User: A lone cysteine sits among the strands where an antibody Fv is modelled against ribosomal protein bL21 from a Peregrinibacteria bacterium. What surrounds it?

Target: MIEFAGLKFKEFIMYAIIEDGAHQYKIEKGEILCLESKDIEEGKKFEIKQVLLVMDDKKTEIGAPFVSYTVELKVLRHFRGDKLRIFKKKAKKRYERVQGHRQNYTEVEVLSIKASK

Starting Fv: VH: EVQLQESGPSLVKPSQTLSLTCSVTGDSVTSKAWSWIRKFPGNKLEYMGYILLLGGAYYHPSLKSRISITRDTSKNQYYLQLNSVTTEDTATYYCASYNLRVWGAGTTVTVSS VL: DIVLTQSPATLSVTPGDSVSLSCRASQSVEDQLHWYQQKSHESPRLLIKYTSESASGIPSRFSGSGSGTDFTLSINSVETEDFGMYFCQQSYDQPRTFGGGTKLEIK

Structure prediction before any mutation:
Amino acid sequence: MIEFAGLKFKEFIMYAIIEDGAHQYKIEKGEILCLESKDIEEGKKFEIKQVLLVMDDKKTEIGAPFVSYTVELKVLRHFRGDKLRIFKKKAKKRYERVQGHRQNYTEVEVLSIKASK
Amino acid sequence: EVQLQESGPSLVKPSQTLSLTCSVTGDSVTSKAWSWIRKFPGNKLEYMGYILLLGGAYYHPSLKSRISITRDTSKNQYYLQLNSVTTEDTATYYCASYNLRVWGAGTTVTVSS
Amino acid sequence: DIVLTQSPATLSVTPGDSVSLSCRASQSVEDQLHWYQQKSHESPRLLIKYTSESASGIPSRFSGSGSGTDFTLSINSVETEDFGMYFCQQSYDQPRTFGGGTKLEIK
Repeated sequence: MIEFAGLKFKEFIMYAIIEDGAHQYKIEKGEILCLESKDIEEGKKFEIKQVLLVMDDKKTEIGAPFVSYTVELKVLRHFRGDKLRIFKKKAKKRYERVQGHRQNYTEVEVLSIKASK
Repeated sequence: EVQLQESGPSLVKPSQTLSLTCSVTGDSVTSKAWSWIRKFPGNKLEYMGYILLLGGAYYHPSLKSRISITRDTSKNQYYLQLNSVTTEDTATYYCASYNLRVWGAGTTVTVSS
Repeated sequence: DIVLTQSPATLSVTPGDSVSLSCRASQSVEDQLHWYQQKSHESPRLLIKYTSESASGIPSRFSGSGSGTDFTLSINSVETEDFGMYFCQQSYDQPRTFGGGTKLEIK
């Protein structure tokens, strides 16, 4: 139960910063973000515990390196990026080679940001 | 401050395609997910679908065969297309953010023979 | 689809009364139940998100409670500006669905 004065009985987490792979993301409950590809079926939930920082209406908790919080996420959709063509000439005499590379993403919804036990 | 404004026809004939535009100001159409909601006579609300940050869309199963939600990043707009309309599609149509925290003013569309 | 059933359909009150509006879900939606107000000729306005969290700028006389399948919007000391439609909405599962609404009207 939350009172107008914005106090104590339930803490609001205003946002968190999470680490996933080589990237950091600022997240809020109910928002959508694009992560590097996850091998998780659409509609399924998963957790990230690499939480660097959380901020509520009173204070900021900063991890060393992580705060004891868990972020729950739901997979909405996987997305495949456009293929890029890369030419390799130098090491092989026979001819040019063309390789396709993709950048793949997973769009997720932030369901909760909660203290871990 | 994010603002949403619907535009399009107020009258559409049965079997035609309803096309609506939502103009987004104060944010990029690619930075958030955006939705279409409609309110029928009698105050029944339906979450029609949404478009995600990378352009993928989700549609209500009952509409999936005739609905399309797309966007144009250069105009900062997203669109609703509803094919093969009937009088049962008469409603007020709203654009809104995915989490329904921001709503457009709404546009009333009548489907009439 | 998750069905949300709102009761009563119409609630007639005098300004100053305190009231409770009910929303029941056909299956658990955890805390992912939200409340909207729609006055005549206006767009819906978010009042309460995630069962009990007040949206920005919403008067303190509005509060939400419940969990799982049973949810309540409470209005303490109804003001004349509060008359209109109230809808609950779940974001737990697709498709996202709304309740049928409660009309709050002057007695």

Reply: Every structure and every shift in binding here is computed from modelled interfaces, and none is measured. Numbering runs sequentially along each chain, without an antibody scheme.

The target's C34 lies in a hydrophobic patch with I32, F79 and Y105, covered by the heavy-chain CDR-H2 leucines. Nearby, the target offers acidic E107 and E109 and basic K29 and K45.

User: The first step is heavy-chain K32→R + L53→P + L54→M. How does it fare?

Reply: It brings a predicted gain and becomes the parent. In CDR-H1, lysine only grazes the target's E31, whereas arginine packs against it and forms salt bridges to E28 and E31. In CDR-H2, P53 keeps just a light touch on I32, M54 covers C34, F79 and Y105, and the old backbone hydrogen bonds to E107 disappear.

The pose shifts, letting heavy-chain Y50 pack on I32 and hydrogen-bond to E107, while heavy-chain R101 loses its bond to K29. No single change can take the credit.

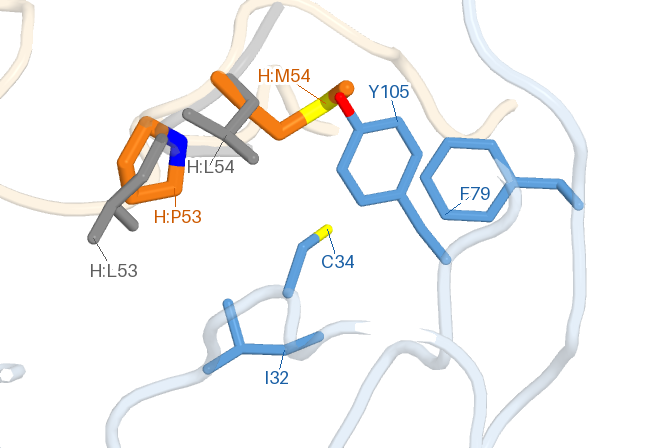
Heavy-chain L53→P + L54→M near the target's I32, C34, F79 and Y105, with the old binder laid onto the new pose, old side chains gray, new ones orange and target residues blue. In every panel, a dashed line is a polar contact in that particular model; the description keeps to bonds found in a majority of the models.

User: What about light-chain Q32→E, in CDR-L1?

Reply: That is a predicted loss, so the parent stays. Glutamine brushes the target's K74, E109 and L111. Glutamate makes a salt bridge with K74 but also brings negative charge close to E109, and the repulsion probably outweighs the new pair.

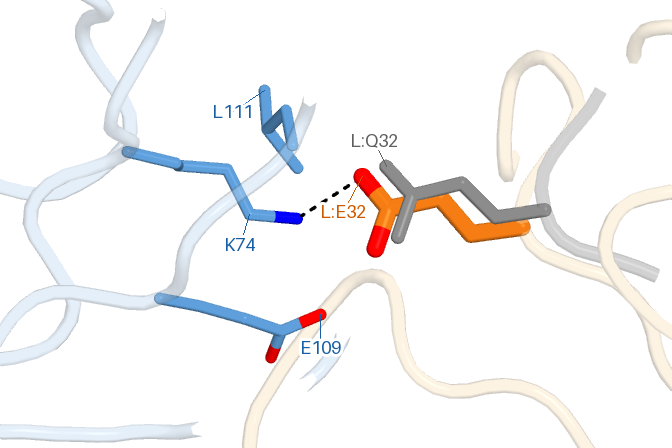
Light-chain Q32→E beside the target's K74, E109 and L111.

User: And light-chain Q94→L, in CDR-L3?

Reply: Predicted binding hardly moves, and the change is not kept. Glutamine skims the target's L76, and leucine skims L76, R77 and E107. Heavy-chain Y58 picks up packing on R77, but the leucine itself seems too peripheral to bury much surface.

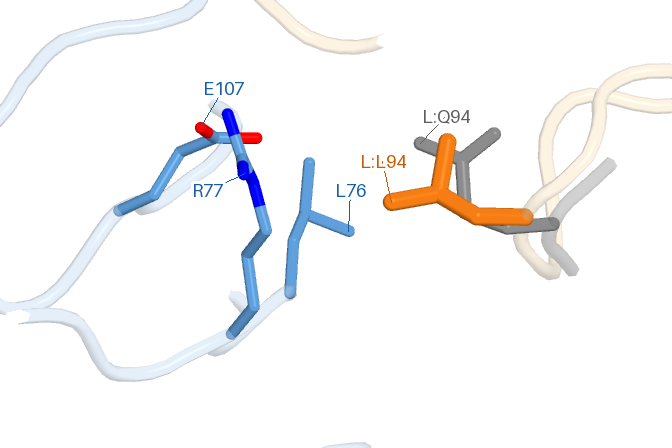
Light-chain Q94→L with the target's L76, R77 and E107.

User: What happens with light-chain Q32→R?

Reply: The prediction is level with the parent, which stands. Arginine replaces glutamine's faint contacts with packing on the target's L111 and a hydrogen bond to its backbone. It avoids placing an acid beside E109, but its new contacts may only repay the cost of immobilizing a long side chain.

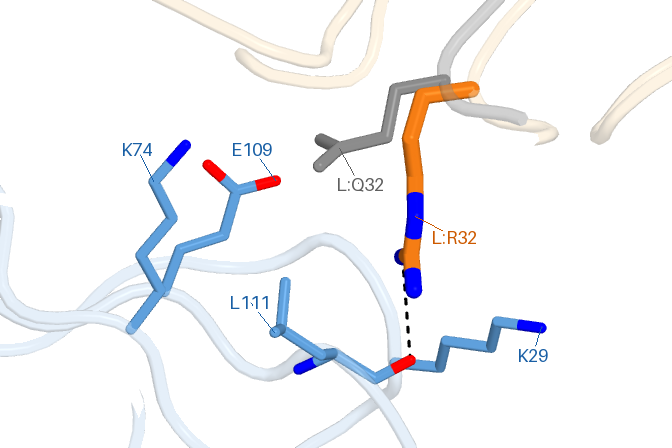
Light-chain Q32→R among the target's K29, K74, E109 and L111.

User: How does heavy-chain G56→V, in CDR-H2, compare?

Reply: A predicted gain makes this the new parent. Glycine has no lasting contact with the target, while valine packs against F79. A small branched hydrocarbon suits an aromatic face, so the benefit likely comes from covering more of the hydrophobic patch.

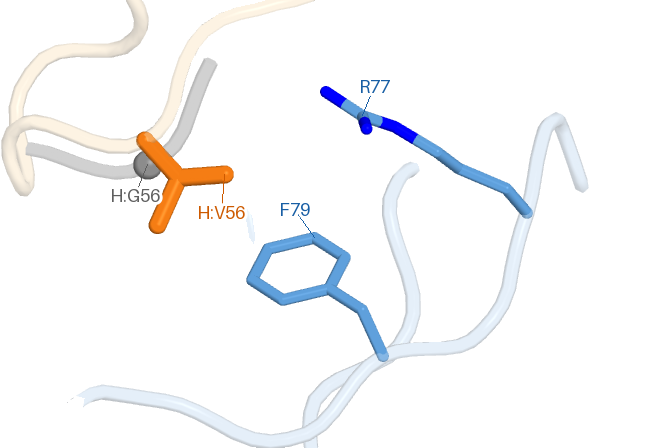
Heavy-chain G56→V next to the target's R77 and F79.

User: What does light-chain Q94→L do on this parent?

Reply: It is predicted to be neutral again and is left out. Leucine now packs on the target's R77, where glutamine only grazes L76. Lying against a flexible, charged side chain probably offers little hydrophobic burial.

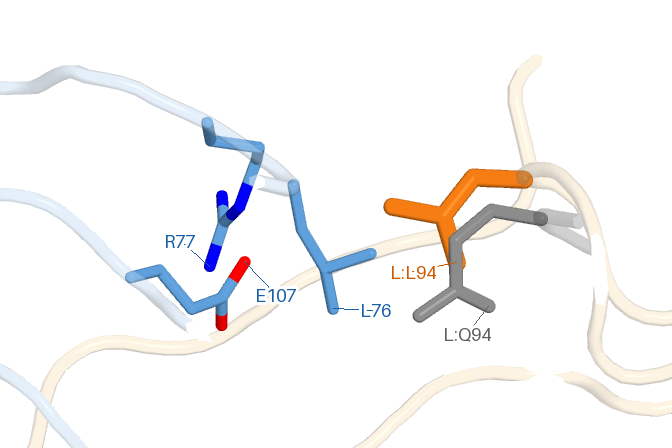
Light-chain Q94→L near the target's L76, R77 and E107.

User: What comes of heavy-chain Y98→E, in CDR-H3?

Reply: The result is a large predicted loss, and the tyrosine stays. Its ring packs on the target's E31 and I32, and it hydrogen-bonds to E109. Glutamate retains only the I32 contact. The pose shifts, and although new light-chain hydrogen bonds reach K74 and E11, heavy-chain R32 and N99 lose their polar links to E31. Removing the ring and hydroxyl likely does the damage, perhaps worsened by adding an acid among acids.

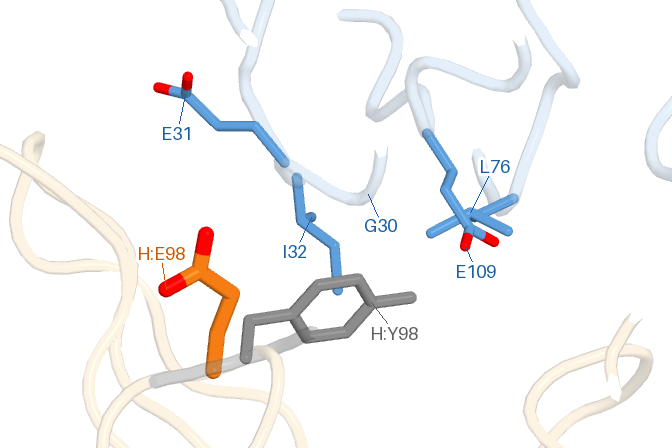
Heavy-chain Y98→E with the target's G30, E31, I32, L76 and E109.

User: What about heavy-chain Y50→D + N99→F with light-chain E53→D?

Reply: This step is also a large predicted loss and is discarded. In the parent, heavy-chain Y50 in CDR-H2 packs on the target's I32 and bonds to E107, N99 in CDR-H3 bonds to E31, and light-chain E53 in CDR-L2 pairs with K29. The variant has no reliable placement on the target, so its contacts are unknown. Aspartate near E107 could be repelled, and phenylalanine cannot replace asparagine's hydrogen bond, but neither cause is isolated.

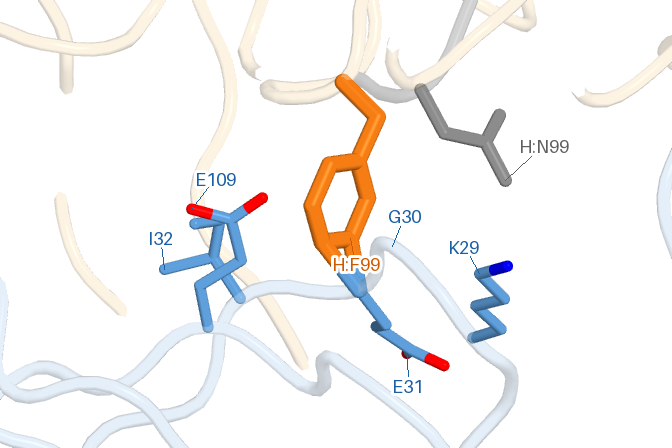
Heavy-chain N99→F with the target's K29, G30, E31, I32 and E109.

User: And heavy-chain Y50→I + Y58→E with light-chain E30→Q?

Reply: Predicted binding falls sharply, leaving the parent in place. Again the model cannot settle on a pose. Isoleucine lacks the hydroxyl that heavy-chain Y50 offers the target's E107, and glutamine cannot keep the salt bridge between light-chain E30, in CDR-L1, and K45. Heavy-chain Y58, in CDR-H2, only brushes R77. The Y50 replacement shared with the previous step makes it a suspect, without proving it responsible.

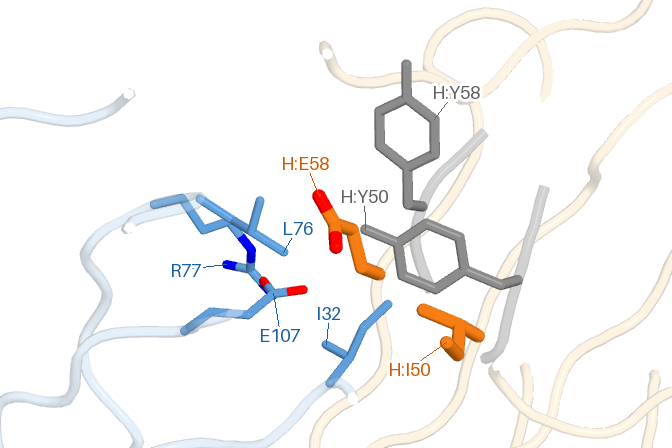
Heavy-chain Y50→I + Y58→E near the target's I32, L76, R77 and E107.

User: How about heavy-chain M54→L + V56→G with light-chain D93→S?

Reply: The combination gives a large predicted loss and is dropped. Leucine keeps the target's C34 and Y105 but misses F79, and glycine gives up valine's contact with that same ring. Light-chain position 93, in CDR-L3, makes no stable contact either way. Uncovering F79 is the likeliest explanation, consistent with the earlier gain from valine alone.

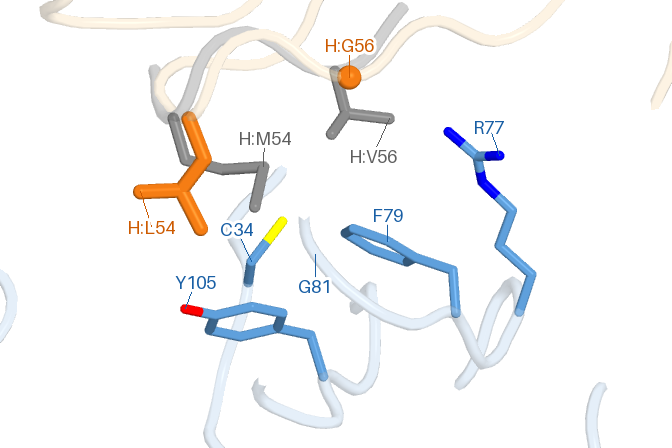
Heavy-chain M54→L + V56→G by the target's C34, R77, F79 and Y105.

User: What follows from heavy-chain Y98→R + N99→L with light-chain E53→R?

Reply: The predicted loss is large, so none is carried forward. Heavy-chain R98 merely grazes the target's G30, E31 and I32, without tyrosine's bond to E109. L99 packs on G30 instead of bonding to E31, and light-chain R53 replaces a salt bridge with like charge beside K29. The pose moves, and heavy-chain R101 gains a salt bridge to E28 as R32 loses its own to E31. The blame cannot be divided, though losing Y98 fits the earlier glutamate result.

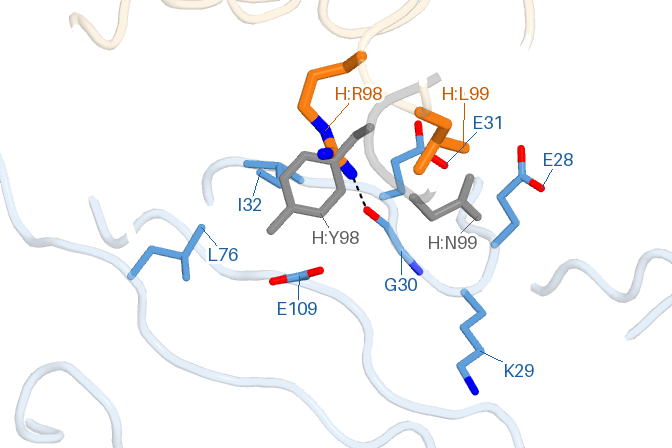
Heavy-chain Y98→R + N99→L around the target's G30, E31, I32 and E109.

User: What does heavy-chain L52→N, in CDR-H2, do?

Reply: It yields a predicted gain and takes over as the parent. Leucine packs on the target's I32, C34, F79 and E107. Asparagine keeps C34 and hydrogen-bonds to E107. Heavy-chain A33 now packs on I32 and the V56 backbone bonds to R77, although heavy-chain Y98 loses its E31 packing and light-chain Q32 a bond to E109. A small donor probably suits this border between hydrophobic patch and carboxylate, and may let the loop settle closer.

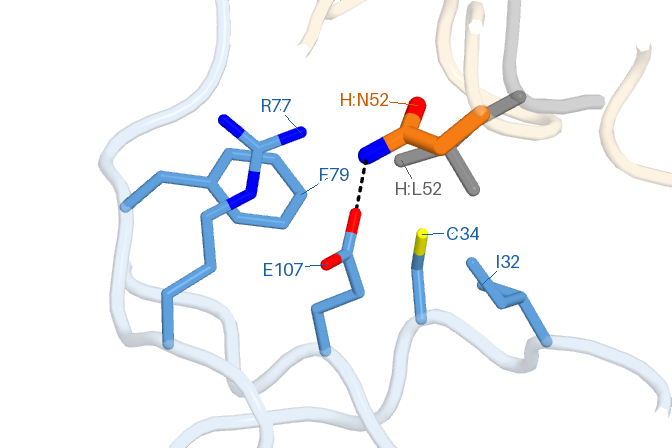
Heavy-chain L52→N with the target's I32, C34, R77, F79 and E107.

User: And the reversion heavy-chain R32→K?

Reply: There is no appreciable predicted difference, and arginine remains. Lysine still packs on the target's E31 but lacks the salt bridges to E28 and E31. These apparently add little in this parent, perhaps because water competes for the charges.

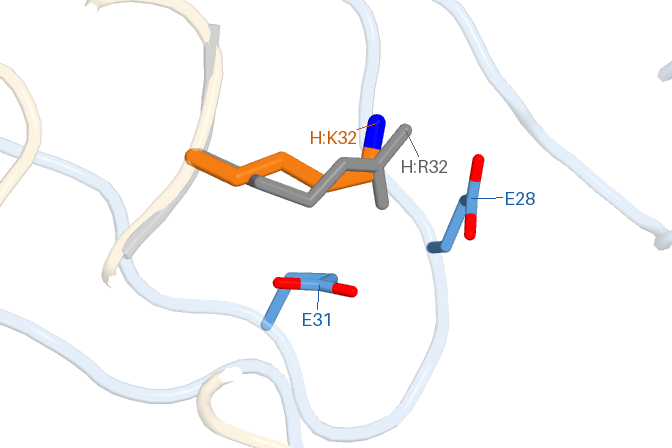
Heavy-chain R32→K beside the target's E28 and E31.

User: What about heavy-chain M54→L by itself?

Reply: The two are about even in the prediction, so methionine stays. Both pack on the target's C34, F79 and Y105, suggesting that either hydrophobic side chain serves. This also points away from leucine as the main cause of the earlier combined loss, though the parent has changed since.

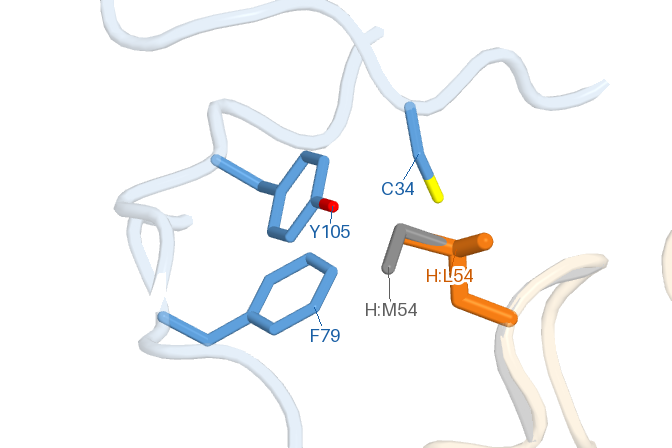
Heavy-chain M54→L against the target's C34, F79 and Y105.

User: How does light-chain Q32→R fare on this parent?

Reply: Predicted binding is essentially unchanged, and glutamine is retained. Arginine again trades faint contacts for packing and a backbone hydrogen bond at the target's L111. It also sits near the positive K29, which may offset them.

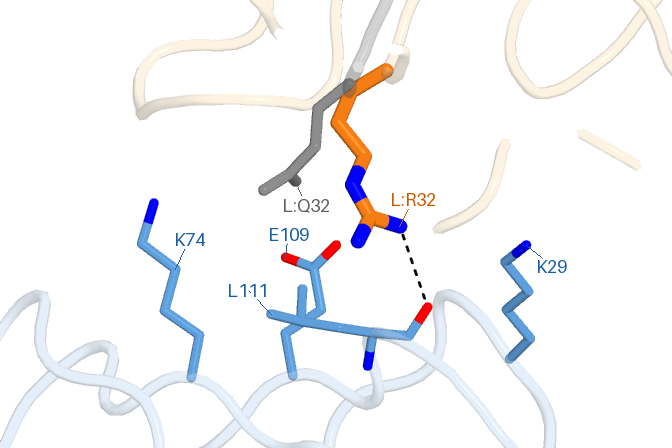
Light-chain Q32→R near the target's K29, K74, E109 and L111.

User: Which design comes out best overall?

Reply: The one carrying heavy-chain K32→R + L52→N + L53→P + L54→M + G56→V, with the original light chain. It shows a large predicted gain over the start, with a confidently modelled interface.

Final Fv: VH: EVQLQESGPSLVKPSQTLSLTCSVTGDSVTSRAWSWIRKFPGNKLEYMGYINPMGVAYYHPSLKSRISITRDTSKNQYYLQLNSVTTEDTATYYCASYNLRVWGAGTTVTVSS VL: DIVLTQSPATLSVTPGDSVSLSCRASQSVEDQLHWYQQKSHESPRLLIKYTSESASGIPSRFSGSGSGTDFTLSINSVETEDFGMYFCQQSYDQPRTFGGGTKLEIK

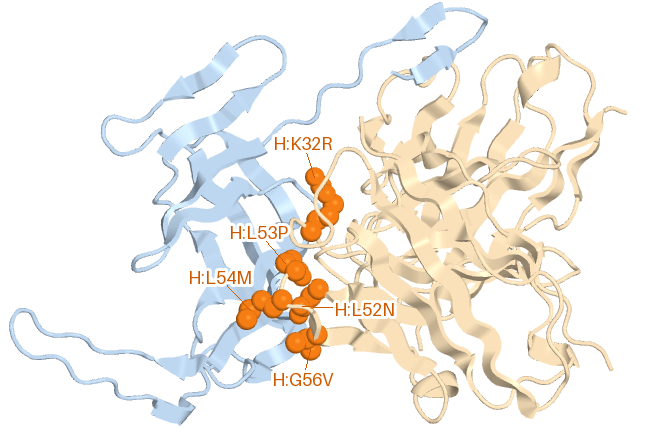
The whole final complex, with the target pale blue, the binder pale orange and side chains that differ from the start as orange spheres.

User: So what does this target want from a binder?

Reply: The predictions favor hydrophobic cover for the target's C34, F79 and Y105, with methionine or leucine at heavy-chain 54 and valine at 56. Beside that patch they favor uncharged hydrogen-bond donors: heavy-chain N52 and Y50 for E107, and Y98 for E109, with the tyrosines also packing on I32. The case for Y50 rests on combined changes, and P53 is never tested alone.

Around the rim, the best model keeps heavy-chain N99 bonded to the target's E31, and light-chain E30, E53 and R96 paired with K45, K29 and E109, though their individual worth is unknown. Arginine or lysine serves at heavy-chain 32, while extra contacts from light-chain 32 and 94 bring no predicted gain. The predictions argue against uncovering F79, replacing heavy-chain Y98 with a charged residue, or placing an acid next to E109, even one that gains a salt bridge.